Tuning a minibinder against a response regulator receiver protein

The starting design is a three-helix minibinder of 63 residues, set against a response regulator receiver protein from Solidesulfovibrio. Every structure and outcome here comes from computation, with nothing measured in a lab.

Target sequence: MTSERIRVLIIDDEALLGLAAQDYLEDEGRFEAFVAEDAESGLDLLRRQAIDVCLVDLRLPGSSGIEFMLQAQDLYPALRFLVHTGSPEEQFPKAIMQDIPGFRGVLYKPVADMEVIVRALDNALR

Starting binder: SLEEEVRRILDEYPELAEYRREAEEYIRARRRGERPSRRASAGVFDLAEGVEEVARRHAEARR

In silico complex, binder last:
Amino acid sequence: MTSERIRVLIIDDEALLGLAAQDYLEDEGRFEAFVAEDAESGLDLLRRQAIDVCLVDLRLPGSSGIEFMLQAQDLYPALRFLVHTGSPEEQFPKAIMQDIPGFRGVLYKPVADMEVIVRALDNALR
Amino acid sequence: SLEEEVRRILDEYPELAEYRREAEEYIRARRRGERPSRRASAGVFDLAEGVEEVARRHAEARR
């Protein structure tokens, strides 16, 4: 149909990580990437910018990435989500997935390379 | 600043020195207002993911 870029919102409080991911995805050429350092900034950006998929850290200052996804999904039914987390022992409850219809998978830190993230983003939109 | 943060990490955590070249390249591009290369960006992404693990190991070794 169209070759519009995939719009990705990266929510992670580590600014260096978010900026590096943004720069990688935009250099790859199929993505337009945006960065927010907390849930409030992420929700505010969703109000101003059409986003196709979020890459969400579960540990955020003042709240959780799960709470962000629940709120964002309620407001934006078509939005998709990937979790990018460093704590696999912190179980991602399966029941919460049913409350987040746009949830498309978990990537555990550290990923092998950014191509893993690129493939996960592609799959999340199919 | 972004440059100050990268420099501090590399000074504090010698085990992350393998990313120095990519990190310097990344900073140089951003200073020029250019988009860093895919390779430089991937290296800095890996650096950022590695800081948490290495910082934990340093805390364990500090006694």

The binder gathers around the target helix that runs through L16, A20 and D23. Its first helix rests L2 and V6 on target L16, its second offers Y26 and R30 to target D23, and the following loop brings R35 and P36 alongside. The third helix runs from R38, paired with target D27, through a largely hydrophobic stretch at V44, F45 and A48, to E49 beside the target's K109 to V111 loop. Each step alters the baseline, meaning the best design so far.

Step 1 is F45->L, and with it the binder is predicted to hold the target far less firmly. The phenylalanine, on the third helix, fills a hollow lined by target L17, A21, H84, V111, M114 and I117. Leucine keeps A21 and M114 and picks up A20, but no longer reaches the rest. It is still hydrophobic, so the likely trouble is size and shape: a short, branched side chain cannot cover what a broad ring does. F45 stays.

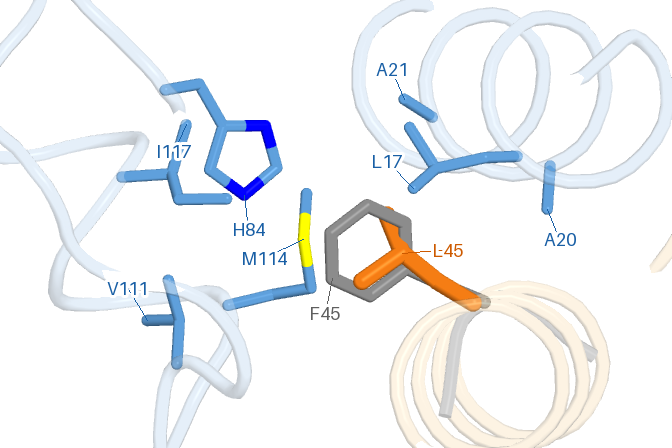
F45->L beside target L17, A21, H84, M114 and I117, with the old side chain gray, the new one orange and target residues blue. Here and below, any dashes link polar atoms that lie close in one sampled model; some don't hold up in repeat predictions, and the text doesn't count them.

Step 2 tries V44->A, and the prediction is stronger binding. The valine next door to F45 presses against target L16 and A20, whereas alanine only grazes them. Meanwhile binder Y26 gains a contact with L16. A plausible reading is that valine is a little too bulky here, and trimming it lets the neighboring helix settle against the target. A44 joins the baseline.

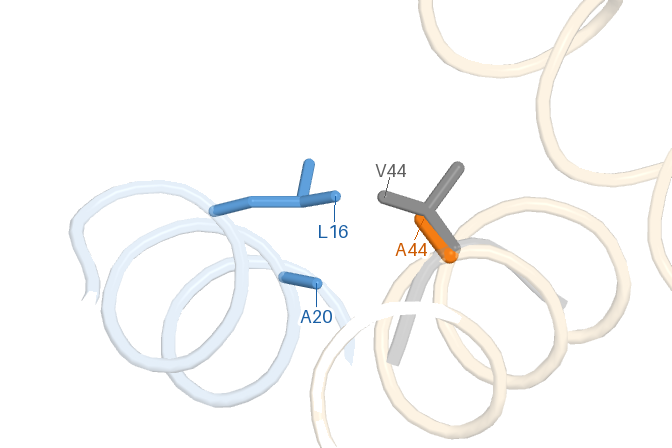
V44->A with target L16 and A20.

Following E53->L in step 3, predicted binding is essentially unaltered. Farther along the third helix, the glutamate hardly reaches target P110, and leucine makes proper contact with it. Binder F45 also picks up target V111, while binder E49 stops packing against H84. A hydrophobic side chain suits a proline ring, but these small exchanges seem to cancel, and the baseline keeps E53.

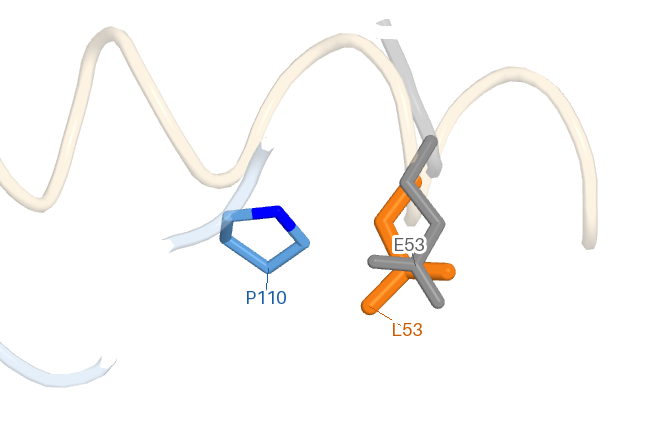
E53->L with target P110.

With S41->A, A48->I and E49->K together in step 4, the binder is expected to bind far less tightly. In the baseline, S41 lies against target D23 and Y24, A48 sits on L16 and L17, and E49 hydrogen bonds to H84 and the backbone of V111. The variant has no reliable placement on the target, so there are no new contacts to read. Isoleucine may crowd the leucines, or lysine may be repelled by target K109, but no single change can be blamed. All three are dropped.

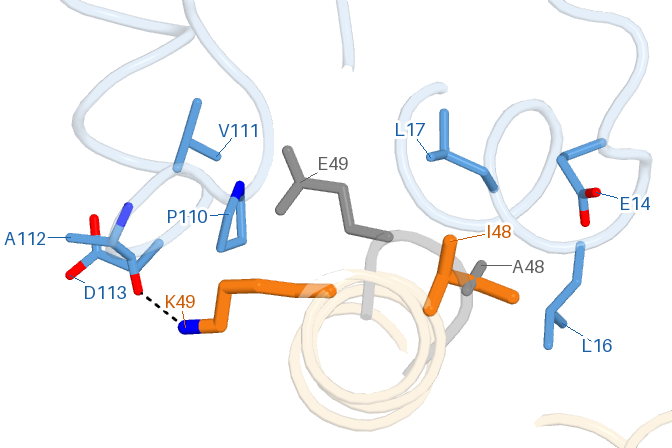
E49->K and A48->I near target L16, L17, P110 and V111.

Step 5 brings P36->I, and the modelled binder holds the target about as firmly as before. This position lies in the loop ahead of the third helix, and both proline and isoleucine rest against target D23. As in step 3, binder F45 gains V111 and binder E49 loses its packing on H84. The loop apparently tolerates another nonpolar residue without profiting from it, so P36 remains.

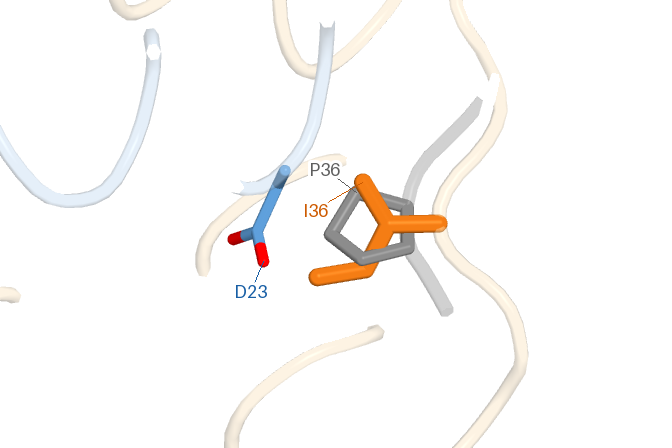
P36->I with target D23.

For step 6, E52->K, the computed verdict is weaker binding. The glutamate on the third helix forms a salt bridge with target R59. Lysine trades this for salt bridges to the target's acidic cluster of D12, D13 and D57, which looks attractive on paper. However, it also lands near the positive charge of target K109. That repulsion, along with the cost of stripping water from charged groups, may outweigh the new pairings. The baseline keeps E52.

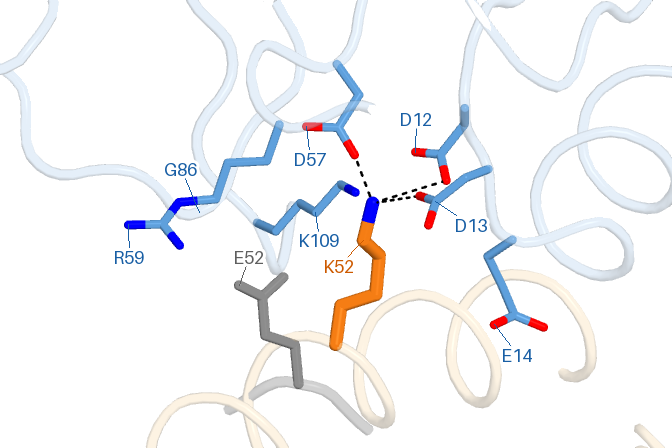
E52->K among target D12, D13, D57, R59 and K109.

Following P36->Q in step 7, predicted binding is greatly reduced. Glutamine still touches target D23, and nearby binder R30 and R38 even add hydrogen bonds. The losses are on the first helix, where binder L2 and V6 both come away from target L16. Since isoleucine was tolerated, losing proline's rigidity is unlikely to be the whole story. A polar side chain may shift how the binder sits, though the local contacts do not explain so large a drop. The change is discarded.

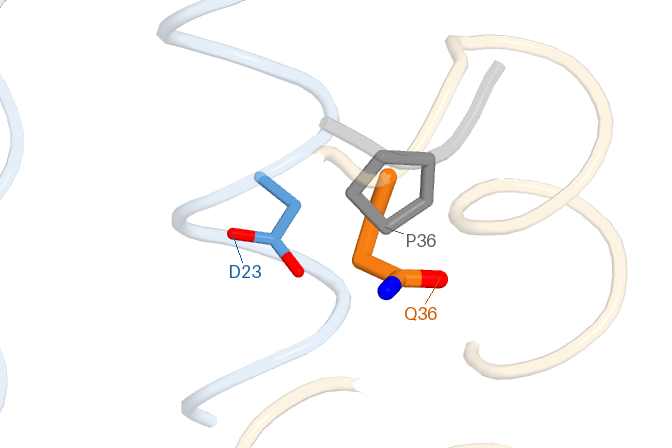
P36->Q with target D23.

With E5->T, D46->M and E49->S in step 8, the binder is expected to bind more tightly. On the first helix, E5 sat close to the like charge of target E14, and threonine instead packs against L16. On the third, D46 had no lasting contact, and methionine now lies on target V111. Serine gives up the hydrogen bonds of E49 and only brushes L17, K109 and P110, while binder E53 settles onto P110.

Shedding three negative charges against an acidic target while adding nonpolar contact is a reasonable explanation, though the credit cannot be divided among the changes. All three enter the baseline, alongside A44.

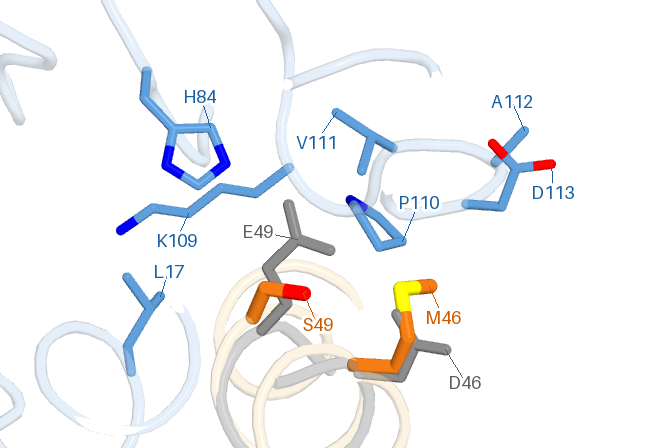
E49->S and D46->M near target L17, H84, K109, P110 and V111.

Step 9 combines F45->L, M46->F and G50->F, and the binder is predicted to hold the target much less firmly. Beforehand, F45 fills its hollow, M46 covers target V111 and G50 just reaches P110. Afterward, no dependable bound arrangement emerges. F45->L was already costly alone and may be enough to explain this, although two new rings beside the target loop could also crowd it. None is kept.

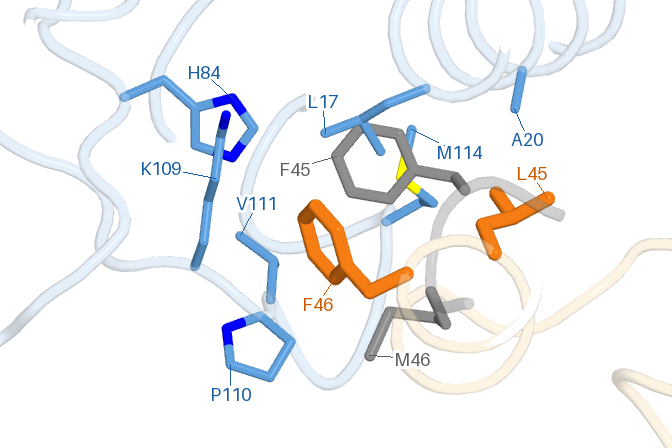
F45->L and M46->F near target L17, H84, P110, V111 and M114.

Step 10 tests E52->D, with no real difference in predicted binding. In the current baseline, the glutamate only skims target G86 and S87. The shorter aspartate keeps the negative charge and rests against G86. Side-chain length seems to matter little here when the charge is preserved, and E52 stays.

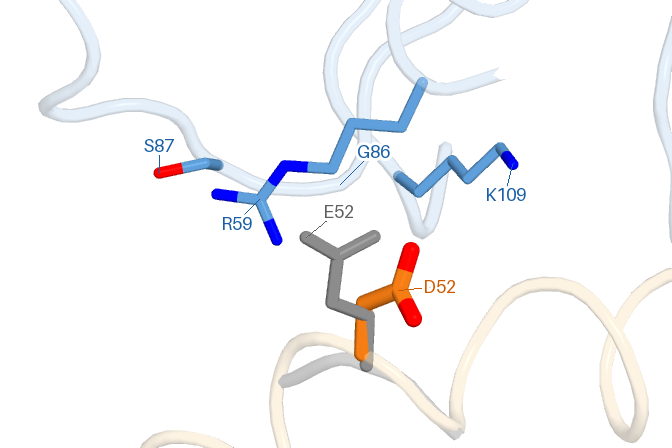
E52->D near target R59, G86, S87 and K109.

Following A44->V in step 11, modelled binding is reduced. Valine restores direct packing on target L16 and A20, and binder R30 and R35 add contacts of their own. But binder Y26 loses both its contact with L16 and its hydrogen bond to the backbone of L19, and binder L2 leaves A15. This mirrors step 2 and supports the idea that valine props the other helices away from the target. A44 is retained.

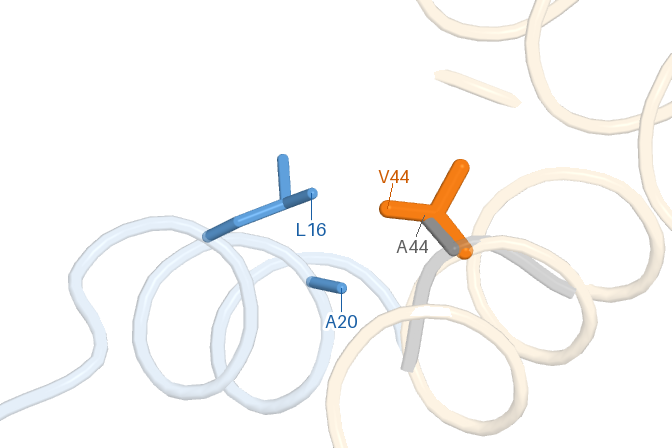
A44->V with target L16 and A20.

With A44->E in step 12, the binder is expected to bind far less tightly. Glutamate touches target A20, but binder L2 loses its hold on A15, L16 and L19. Along the third helix, M46 and S49 gain contacts while E52 moves near the like charge of target D12. A longer, charged side chain probably fits this tight, nonpolar spot even less well than valine. The baseline is unchanged.

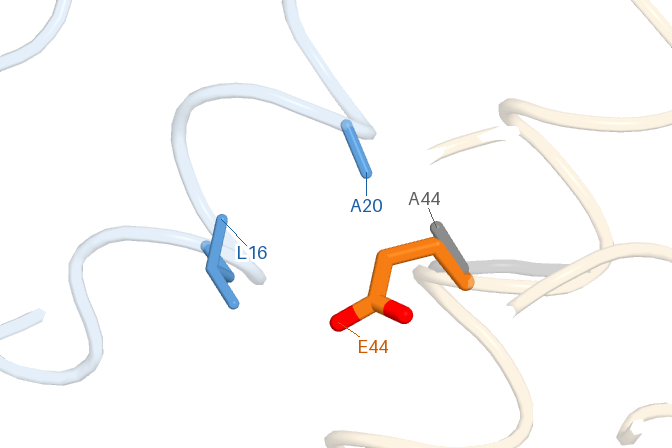
A44->E with target L16 and A20.

Step 13 makes R38->Y, E52->Q and E53->D, and the computed hold on the target is less firm. At the start of the third helix, R38 packs against target Y24, D27 and E28, and engages D27 through both a salt bridge and a backbone hydrogen bond. Tyrosine retains only the packing on Y24 and D27. Q52 gains hydrogen bonds to target D57 and the backbone of G86, while D53 stays on P110. Losing arginine at an acidic patch is the natural suspect, but it is not tested alone. The set is left behind.

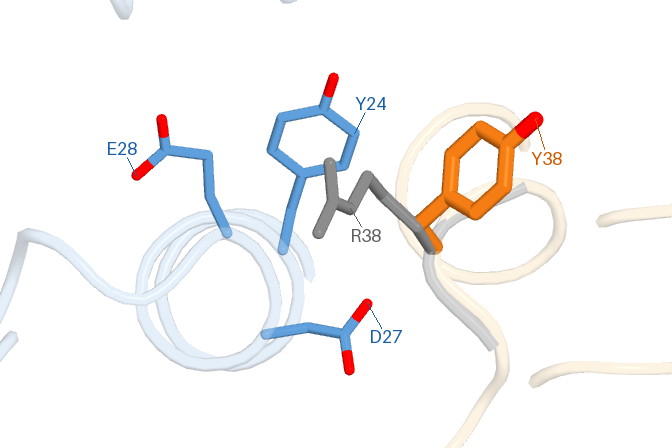
R38->Y with target Y24, D27 and E28.

For step 14, R35->P, S49->R and E52->R, the prediction is much weaker binding. In the loop, R35 had only a glancing contact with target E26 and D27, and proline has no steady one. R49 reaches target L17, H84 and V111, hydrogen bonding to H84, and R52 pairs with D12, D13 and D57. Yet binder M46 leaves V111 and binder E53 leaves P110. The long arginines may lever the helix off the target loop, and the result echoes lysine at position 52, though the proline could also contribute. Nothing carries forward.

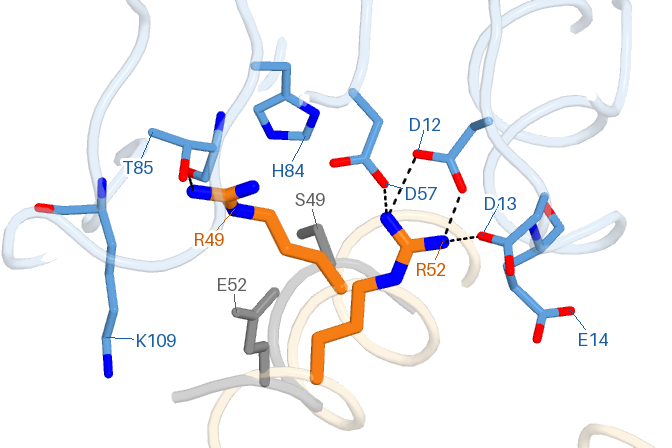
S49->R and E52->R near target D12, D13, D57, H84 and K109.

Following R35->Y, F45->H and E53->D in step 15, predicted binding is reduced. Y35 adds hydrogen bonds to the target backbone at D23 and D27, and D53 keeps the P110 contact. H45 holds on to target L17, A21 and M114 but loses H84 and I117. Binder S49 draws closer to the target, while binder V6 slips off L16. As with leucine, a smaller side chain at 45 leaves part of the hollow uncovered, and histidine is more polar too. That is a likely contributor, though not isolated, and the baseline stands.

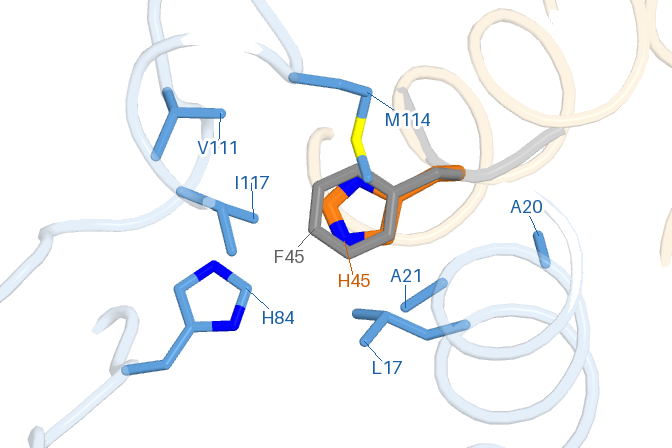
F45->H with target L17, A21, H84, M114 and I117.

With T5->E, A44->V and S49->Q in step 16, the binder is expected to bind far less tightly. Glutamate at 5 scarcely reaches target L16, where threonine had packed. Valine again presses on L16 and A20, while binder Y26 loses L16 and binder L2 loses A15 and L19. Q49 touches target P110 and hydrogen bonds to the backbone of V111. Valine was unfavorable alone, and the larger drop here suggests that one or both of the other changes add to the cost. These are dropped too.

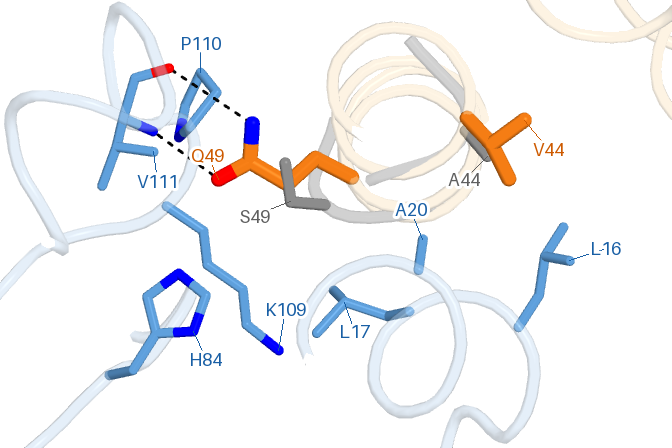
S49->Q and A44->V near target L16, A20, P110 and V111.

The best design overall is the baseline from step 8, carrying E5->T, V44->A, D46->M and E49->S. It has a confidently modelled interface and is predicted to bind far better than the starting design.

Final binder: SLEETVRRILDEYPELAEYRREAEEYIRARRRGERPSRRASAGAFMLASGVEEVARRHAEARR

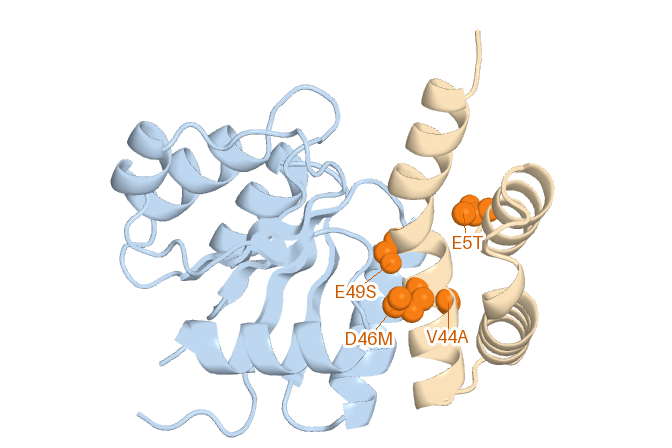
The whole final complex, with the target pale blue, the binder pale orange and the side chains that differ from the start as orange spheres.

The predictions favor a large, nonpolar ring at binder position 45, filling the hollow between target L17, A21, H84, M114 and I117. Next to it they favor a very small residue at 44, which appears to let binder L2 and Y26 close in around target L16, where T5, V6 and A48 also sit. Threonine at 5, methionine at 46 over target V111 and serine at 49 are favored as a group. Along the target's acidic edge, the best design keeps Y26 and R30 on D23 and R38 on D27, with a nonpolar residue at 36.

The same predictions argue against shrinking F45, adding bulk or charge at 44, putting glutamine at 36, or aiming a positive charge from 52 into the target's aspartate cluster. Positions 52 and 53 accept some substitutions without benefit. Above all, they favor keeping the hydrophobic contacts around target L16 and V111 seated, since new salt bridges and hydrogen bonds repeatedly fail to make up for losing them.